User: How can a small protein cover a site that mixes greasy side chains with an exposed strand edge, whose backbone needs hydrogen-bond partners? The target is the FabA/FabZ beta-hydroxyacyl-(acyl-carrier-protein) dehydratase from Eubacteriales, and the design is a 67-residue minibinder.

Target: MRYIFIDKIKNIDKASIEGSKFLCLNEDIFKDHFPNYPMLPAALMVEASIQLGRIFIWKESDFRYTLLPVSFEKFKFYNVITPGNILDISLSINNQEKIEYSINNIISLKTTGYYNEKKCFQGVIAFNIMSFEKLHNEKKCREYLDFLISNYQNDKNVI

Starting binder: DFEFNFRLENELDYVKLEFILLVIQYFLLLRDLEKKGASKEEIEKLKKEFIEIKKEYIKMIKEMKNN

Predicted starting complex, target first:
Amino acid sequence: MRYIFIDKIKNIDKASIEGSKFLCLNEDIFKDHFPNYPMLPAALMVEASIQLGRIFIWKESDFRYTLLPVSFEKFKFYNVITPGNILDISLSINNQEKIEYSINNIISLKTTGYYNEKKCFQGVIAFNIMSFEKLHNEKKCREYLDFLISNYQNDKNVI
Amino acid sequence: DFEFNFRLENELDYVKLEFILLVIQYFLLLRDLEKKGASKEEIEKLKKEFIEIKKEYIKMIKEMKNN
């Protein structure tokens, strides 16, 4: 994973995950997109949703499975996202009573992004479920997830 | 407000998706600049930059179809 786009898990349960990305002006993605008009590319909003979905299934399957996107359905973009604040992304299972995690099954996840208390995008991504080892290095991904989960647990205990 | 549906089957589809998302971003930026009263010069500069990016994507898609 060349660019990590999820900095924090805000919530996770059997059917959903919420995560966030801190958008700093000094990130390379804002230098060329666009000169004098720094904004988050729509492609990275989609990428962040994919990464959050992968984090969800890695946690649920103990790194047996990962996700490969196969279609994007009813995607809408409402607002430009400029650096300087936190992007919040929510993913949830779309219209399913039962989740069956097996290779080559399809799972659909609804993504919604919020920035500065405004909905900035939403849509549904259909994923093919694949073997984790075909796409990822387990050591790096497990270290990353362990960091996210540790911070999430610490945040819940600071009450 | 832009809505799309898109299916990924091959590497060419990823390039097409990137282009669709770029077009959407360009329209959102133009809309935002118009609301903020951007000058004609700023808008024309952005349009020229987008034309060059569009040319690059069309060239890429042609090359991938020929291979």
């Amino acid at each position: 994973m060349r660019y990590i786009f999820i900095d924090k898990i805000k919530n996770i349960d059997k059917a959903s995950i919420e995560g966030s990305k801190f958008l700093c002006l000094n990130e390379d993605i804002f230098k060329d997109h666009f000169p004098n008009y720094p904004m988050l590319p729509a492609a990275l909003m989609v990428e962040a949703s994919i990464q959050l979905g992968r984090i969800f299934i890695w946690k649920e399957s103990d790194f047996r499975y990962t996700l490969l996107p196969v279609s994007f359905e009813k995607f809408k973009f409402y607002n430009v996202i400029t650096p300087g604040n936190i992007l919040d992304i929510s993913l949830s299972i779309n219209n399913q009573e039962k989740i069956e995690y097996s290779i080559n099954n399809i799972i659909s996840l609804k993504t919604t992004g919020y920035y500065n208390e405004k909905k900035c995008f939403q849509g549904v991504i259909a994923f093919n479920i694949m073997s984790f080892e075909k796409l990822h290095n387990e050591k790096k991904c497990r270290e990353y997830l362990d960091f996210l989960i540790s911070n999430y647990q610490n945040d819940k205990n600071v009450i | 407000d832009f809505e799309f549906n898109f299916r990924l089957e091959n590497e060419l589809d990823y390039v097409k998706l990137e282009f669709i998302l770029l077009v959407i971003q360009y329209f959102l930026l133009l809309r935002d600049l118009e609301k903020k009263g951007a000058s004609k010069e700023e808008i024309e500069k952005l349009k020229k930059e987008f034309i060059e990016i569009k040319k690059e994507y069309i060239k890429m898609i042609k090359e991938m179809k020929n291979n």

Expert: The binder pairs its strand with that edge and lays its first helix across the neighboring surface, while its second helix reaches a target loop. Every structure and outcome here is a prediction, with nothing measured.

User: The first candidate changes binder Leu8 to His, Leu33 to Gln, Lys45 to Ala and Glu49 to Asp. Leu8, on the strand, rests against target Pro69, Val70 and Phe72. Would this improve on the starting design?

Expert: No, a large predicted setback. His8 keeps the backbone hydrogen bond to target Val70 but loses the packing, a plausible cause among four replacements.

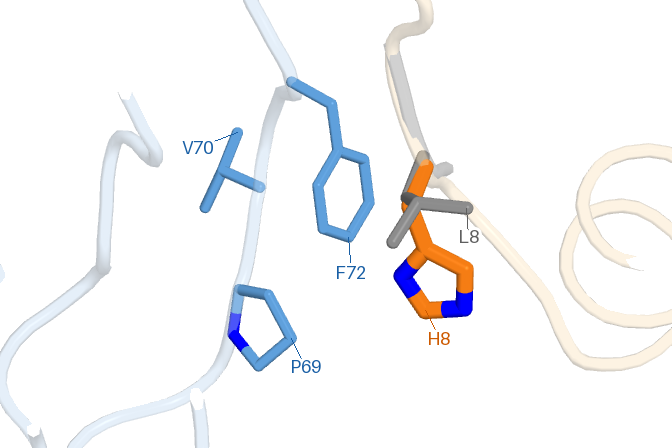
Leu8 to His near target Pro69, Val70 and Phe72, with the old side chain gray, the new orange and the target blue. Throughout, dashed lines are the polar contacts of just the one model drawn; the description keeps to bonds found in a majority of the models.

User: Take Asp32 to Tyr in the binder's first helix and Lys45 to Arg in its second. The originals only graze target Val80 and Asn36, respectively. Is affinity likely to rise or fall?

Expert: It is predicted to rise, making this the current lead. Tyr32 lies against target Met39 and Val80, while Arg45 finds no lasting partner, so added nonpolar burial probably explains the gain.

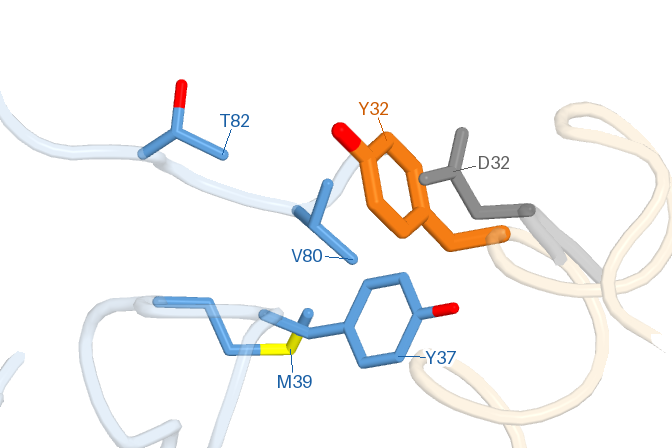
Asp32 to Tyr beside target Met39 and Val80.

User: Is Phe2 to Met, Arg7 to Lys, Leu29 to Phe and Glu42 to Asp better, worse or the same? Binder Leu29 touches target Phe34 and Met39, and Glu42 hydrogen-bonds to target Tyr37.

Expert: About the same, by prediction, so the lead stands. Phe29 reaches target Tyr37 as the shorter Asp42 loses its bond there, perhaps an even trade.

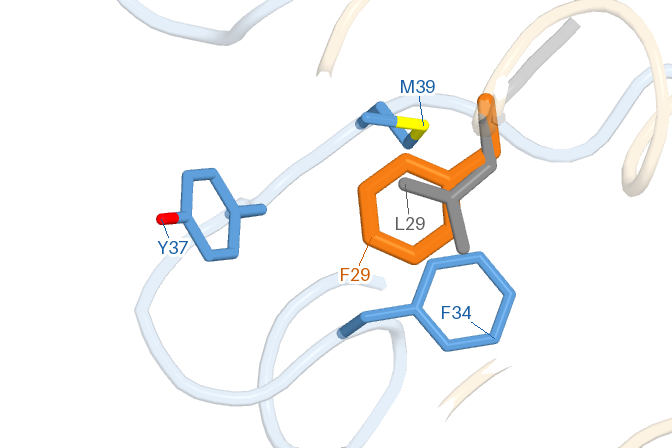
Leu29 to Phe beside target Phe34, Tyr37 and Met39.

User: Does Leu21 to Arg with Leu28 to Val strengthen binding? Both first-helix leucines touch target Phe77, and Leu21 also meets target Ala43 and Val46.

Expert: No, predicted binding gets far weaker. The binder cannot be placed reliably, so its contacts are unknown, but burying a charge in that greasy patch is probably costly.

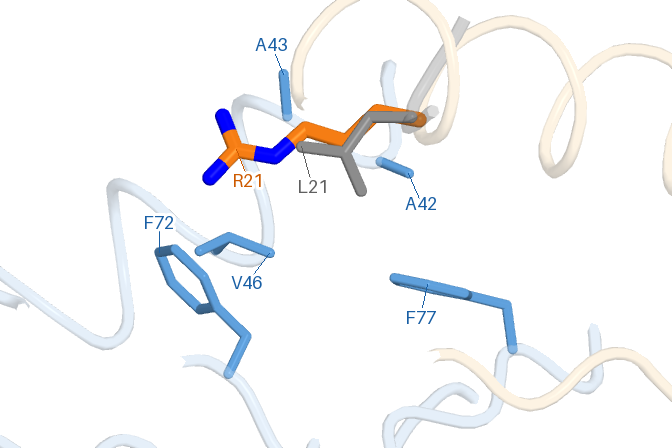
Leu21 to Arg near target Ala43, Val46 and Phe77.

User: Is binding diminished by Leu8 to Glu with Ile24 to Val? Leu8 covers target Pro69, Val70 and Phe72, while Ile24 touches target Phe77.

Expert: Yes, sharply diminished in the prediction. Val24 retains its contact, but Glu8 keeps only its backbone bond, suggesting that strand pairing alone is insufficient here.

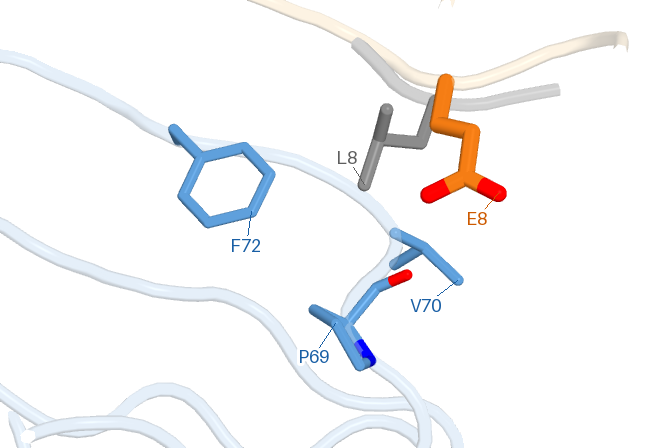
Leu8 to Glu near target Pro69, Val70 and Phe72.

User: Would Leu8 to Met with Leu21 to Glu, replacing the leucines on those two nonpolar patches, improve the current lead?

Expert: No, a major computed setback. Met8 still covers target Val70 and Phe72, whereas Glu21 loses target Val46 and Phe77. Charge of either sign seems unwelcome at binder position 21.

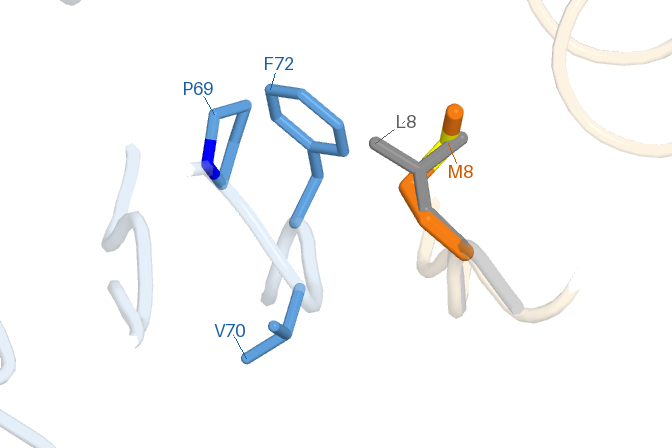
Leu8 to Met near target Pro69, Val70 and Phe72.

User: Assess Glu3 to Leu, Tyr26 to Leu and Tyr32 to Ser for gain or loss. On the target, the first touches Lys74 and Lys76, the second Phe34, and the third Met39 and Val80.

Expert: A loss of affinity is expected. Both leucines preserve their contacts, but little Ser32 only brushes target Val80, again suggesting that bulk there helps.

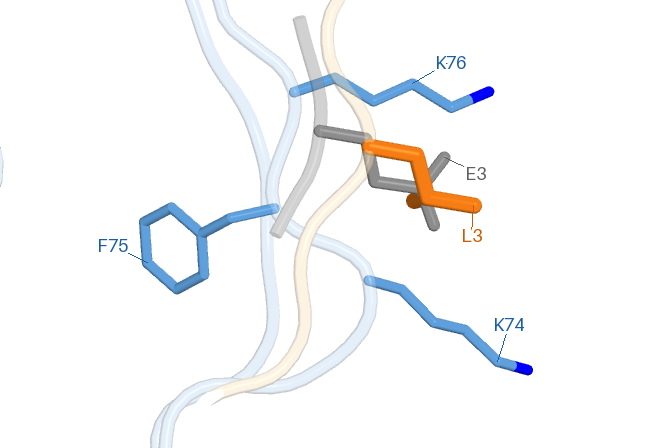
Glu3 to Leu beside target Lys74, Phe75 and Lys76.

User: How does Asp1 to Leu, Glu3 to Leu, Leu17 to Glu and Gln25 to Glu compare? Binder Leu17 touches target Phe72, and Gln25 sits among target His33, Phe34 and Pro41.

Expert: Far worse, as modelled. Glu17 still meets target Phe72 and Glu25 hydrogen-bonds to target His33, but that probably cannot repay stripping water from two carboxylates.

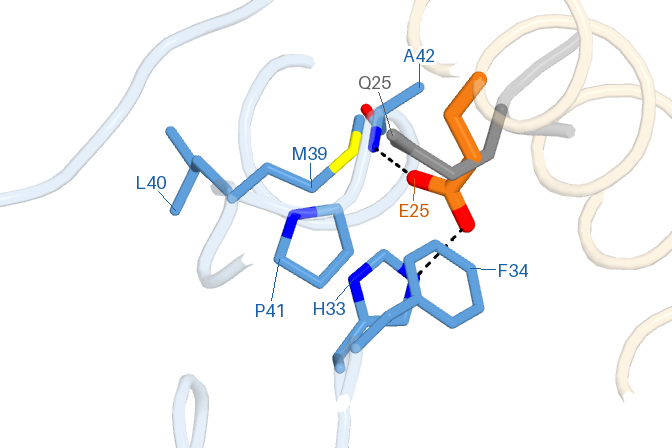
Gln25 to Glu among target His33, Met39, Pro41 and Ala42.

User: Does Phe2 to Leu, Glu3 to Tyr, Leu8 to Met and Leu29 to Phe strengthen binding? Leu8 has its three nonpolar partners, and Leu29 touches target Phe34 and Met39.

Expert: No, predicted binding stays about level, and the lead is unchanged. Met8 holds target Val70 and Phe72, and Phe29 adds target Tyr37. Methionine's apparent tolerance points to Glu21 as the earlier liability.

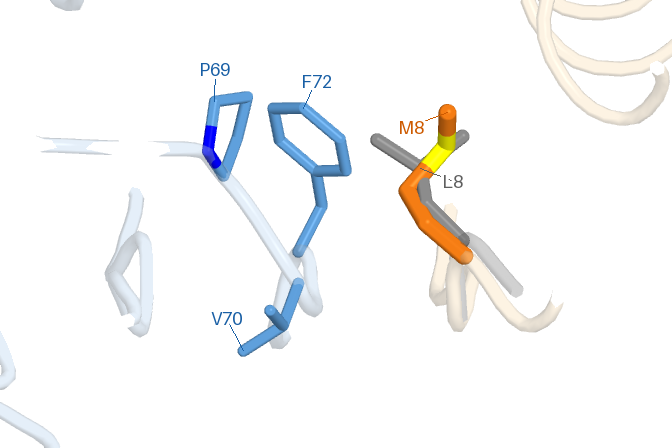
Leu8 to Met beside target Pro69, Val70 and Phe72.

User: Is binding reduced by Asn5 to Ser, Phe6 to Ile and Gln25 to Thr? These hydrogen-bond to the target backbone at Lys74, Phe72 and Ala42, respectively.

Expert: No, it is predicted to be enhanced, and this becomes the current lead. All three bonds survive, Ile6 packs against target Phe72, and binder Leu21 and Ile24 gain target Ala42. The compact threonine may let the helix settle closer, though its effect is not isolated.

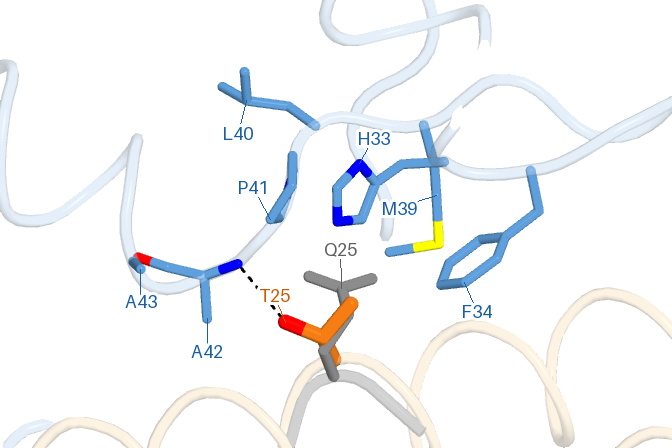
Gln25 to Thr among target Phe34, Pro41 and Ala42.

User: Would Phe4 to Ala, Ser5 to Thr and Glu42 to Trp be an improvement? The binder's Phe4 ring nestles among target Phe72, Phe75 and Phe77.

Expert: No, a severe predicted setback. Ala4 keeps the backbone bonds but abandons all three rings. That likely outweighs Thr5 touching target Glu73 and Trp42 leaning on target Tyr37.

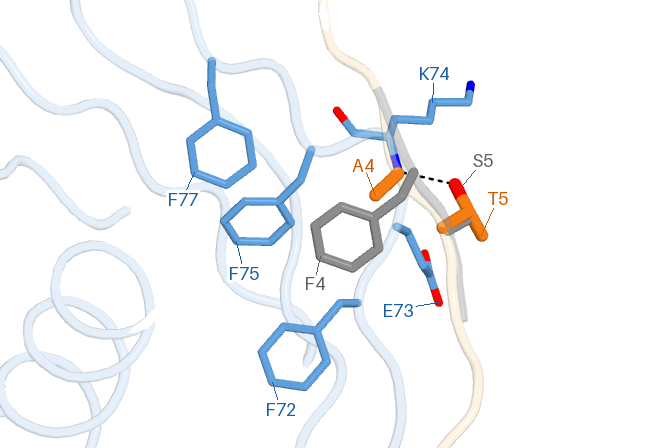
Phe4 to Ala and Ser5 to Thr near target Phe72, Glu73, Phe75 and Phe77.

User: Is affinity likely to grow or shrink with Phe2 to Tyr, Leu29 to Ile and Lys47 to Asp? Phe2 pairs with the backbone of target Phe77, Leu29 touches target Phe34 and Met39, and Lys47 lacks a regular partner.

Expert: It is expected to shrink. The replacements keep the same partners, so the contacts do not explain why.

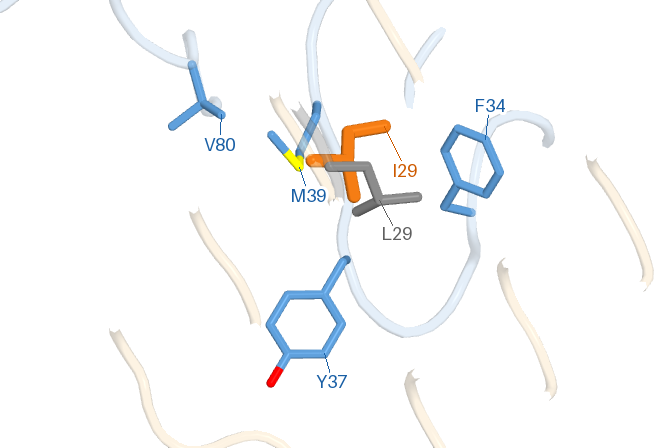
Leu29 to Ile beside target Phe34 and Met39.

User: What about Leu22 to Val with Lys48 to Arg: better, worse or the same? Neither binder helix residue consistently touches the target.

Expert: Better in the prediction, so both join the current lead. Neither makes a lasting contact, and although binder Asp1 regains target Tyr78, the cause is unclear.

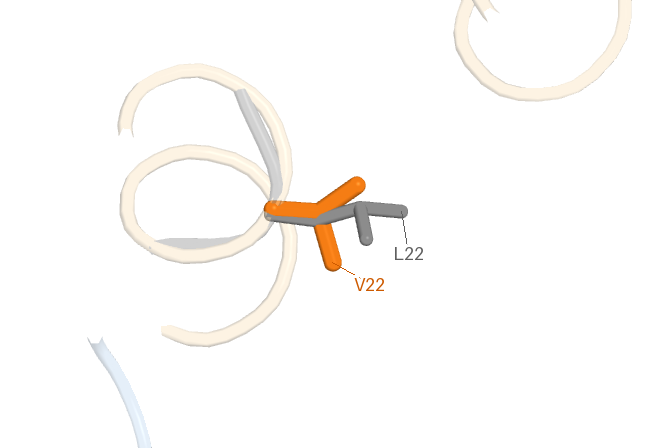
Leu22 to Val, with no target residue near enough to draw.

User: Does Tyr14 to Leu, Leu21 to Arg and Ile24 to Leu tighten binding? Tyr14 skims target Leu68 and Pro69, Leu21 covers target Ala42, Ala43, Val46 and Phe77, and Ile24 shares Ala42 and Phe77.

Expert: No, computed binding weakens greatly. Arg21 retains only target Ala43, consistent with this patch needing a hydrocarbon side chain.

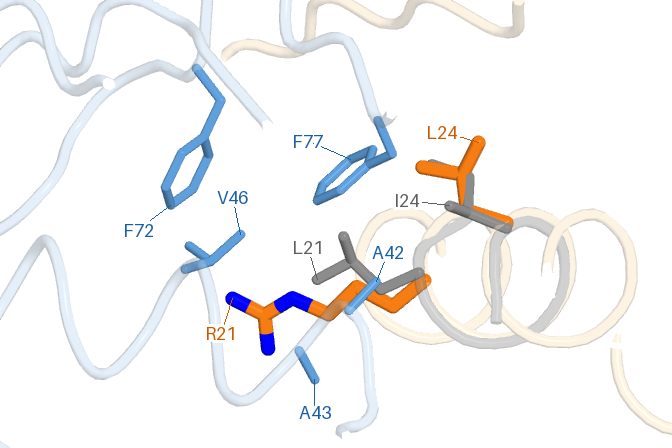
Leu21 to Arg and Ile24 to Leu near target Ala42, Ala43, Val46 and Phe77.

User: Is binding diminished by Thr25 to Tyr with Tyr26 to Val? Thr25 bonds to the backbone of target Ala42, and Tyr26 touches target Phe34.

Expert: Yes, diminished as modelled. Tyr25 touches more of the target loop but forfeits that bond, and Val26 loses its contact. Either loss could be responsible.

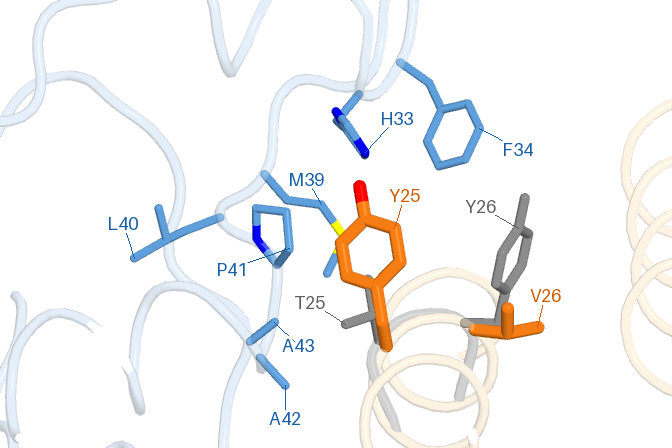
Thr25 to Tyr and Tyr26 to Val near target His33, Phe34, Pro41 and Ala42.

User: Would Phe2 to Tyr with Phe27 to Leu improve the current lead? Phe2 now only grazes the target strand, and Phe27 has no stable contact.

Expert: No, it is a predicted lateral move and is not kept. Tyr2 restores backbone pairing with target Phe77, apparently to little effect, and Leu27 stays uninvolved.

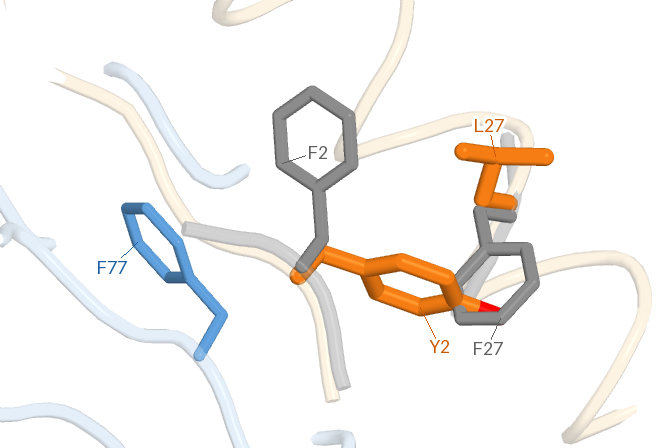
Phe2 to Tyr and Phe27 to Leu with target Phe77.

User: Assess Asp1 to Ser, Phe2 to Tyr, Leu29 to Arg and Lys35 to Glu. Asp1 touches target Tyr78, Leu29 rests on target Phe34 and Met39, and Lys35 is unengaged.

Expert: A gain in affinity is predicted, and this becomes the current lead. Arg29 keeps the packing while adding a salt bridge to target Asp32 and a hydrogen bond to the backbone of target Tyr37. It is the likeliest contributor, since its long stem and charged tip both find partners.

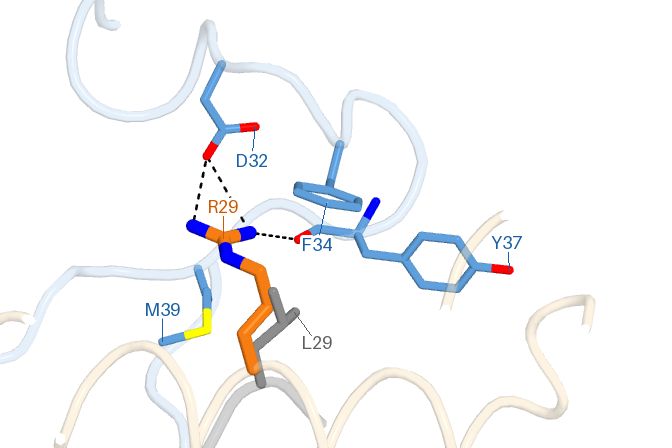
Leu29 to Arg among target Asp32, Phe34, Tyr37 and Met39.

User: Is Tyr32 to Met with Lys36 to Phe better, worse or the same? Both binder residues touch target Tyr37, and Tyr32 also covers target Met39, Val80 and Thr82.

Expert: Computed to be about the same, so the lead stays. The replacements keep all those contacts, suggesting that position 32 needs nonpolar bulk more than a ring.

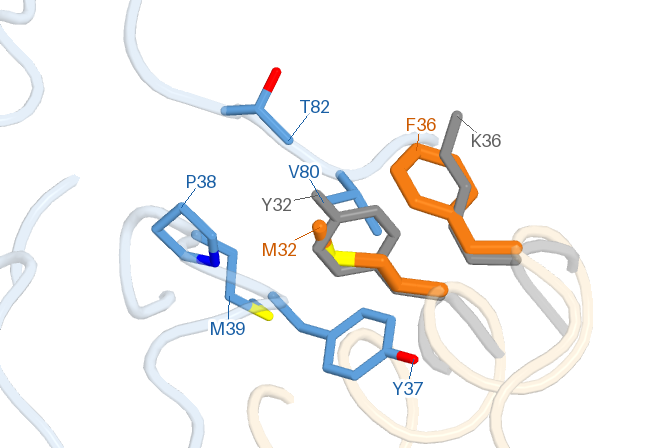
Tyr32 to Met and Lys36 to Phe near target Tyr37, Met39, Val80 and Thr82.

User: Does Ser1 to Asp, Arg7 to Tyr, Leu8 to Arg and Glu49 to Pro strengthen binding? Leu8 covers target Pro69, Val70 and Phe72, and Glu49 now hydrogen-bonds to target His33.

Expert: No, predicted binding is much weaker. Tyr7 packs against target Ser71 and Glu73, but Arg8 loses its packing. Pro49 loses contact and may distort the second helix, so the damage could be shared.

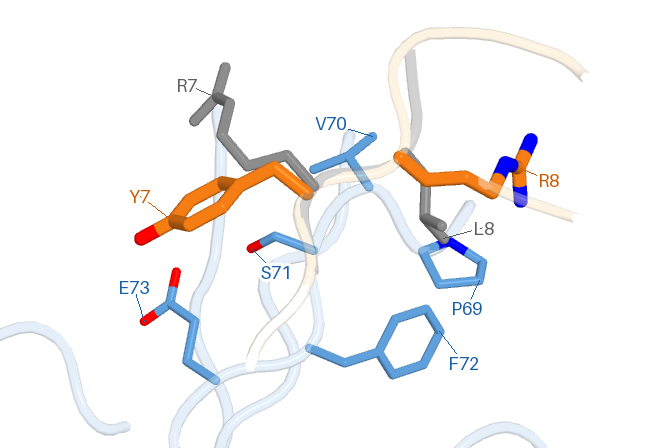
Leu8 to Arg and Arg7 to Tyr along target Pro69 through Glu73.

User: Which design comes out best overall?

Expert: The current lead, predicted to bind far better than the start. It carries Asp1 to Ser, Phe2 to Tyr, Asn5 to Ser, Phe6 to Ile, Leu22 to Val, Gln25 to Thr, Leu29 to Arg, Asp32 to Tyr, Lys35 to Glu, Lys45 to Arg and Lys48 to Arg.

Final binder: SYEFSIRLENELDYVKLEFILVVITYFLRLRYLEEKGASKEEIERLKREFIEIKKEYIKMIKEMKNN

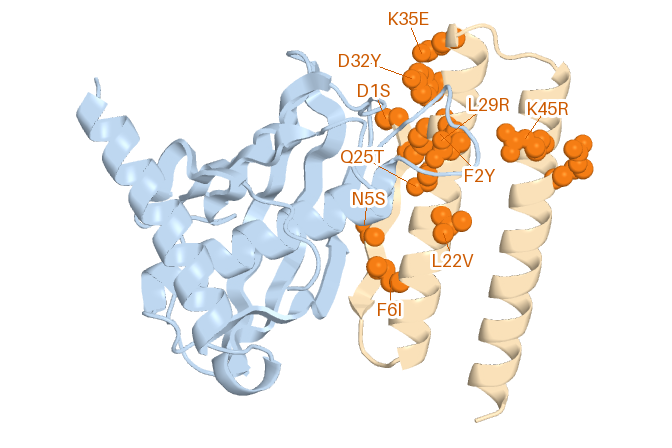
The final complex, with the target pale blue, the binder pale orange and side chains that differ from the start as orange spheres.

User: What does this target want from a binder?

Expert: The predictions favor a paired strand anchored by nonpolar side chains: binder Phe4 among the target's phenylalanines, and leucine or methionine at position 8. On the first helix, they favor leucine at 21, a compact hydrogen-bonding residue such as threonine at 25, arginine at 29 reaching target Asp32, and tyrosine or methionine at 32. On the second helix, Arg45 and Glu49 meet target His33 and Phe34 in the final model.

Because replacements come in groups, these preferences are inferences. They argue against shrinking binder positions 4 or 32, placing a large ring at 25, or putting polar or charged groups at 8 or 21. Charge appears most useful where it meets a complementary partner without giving up packing.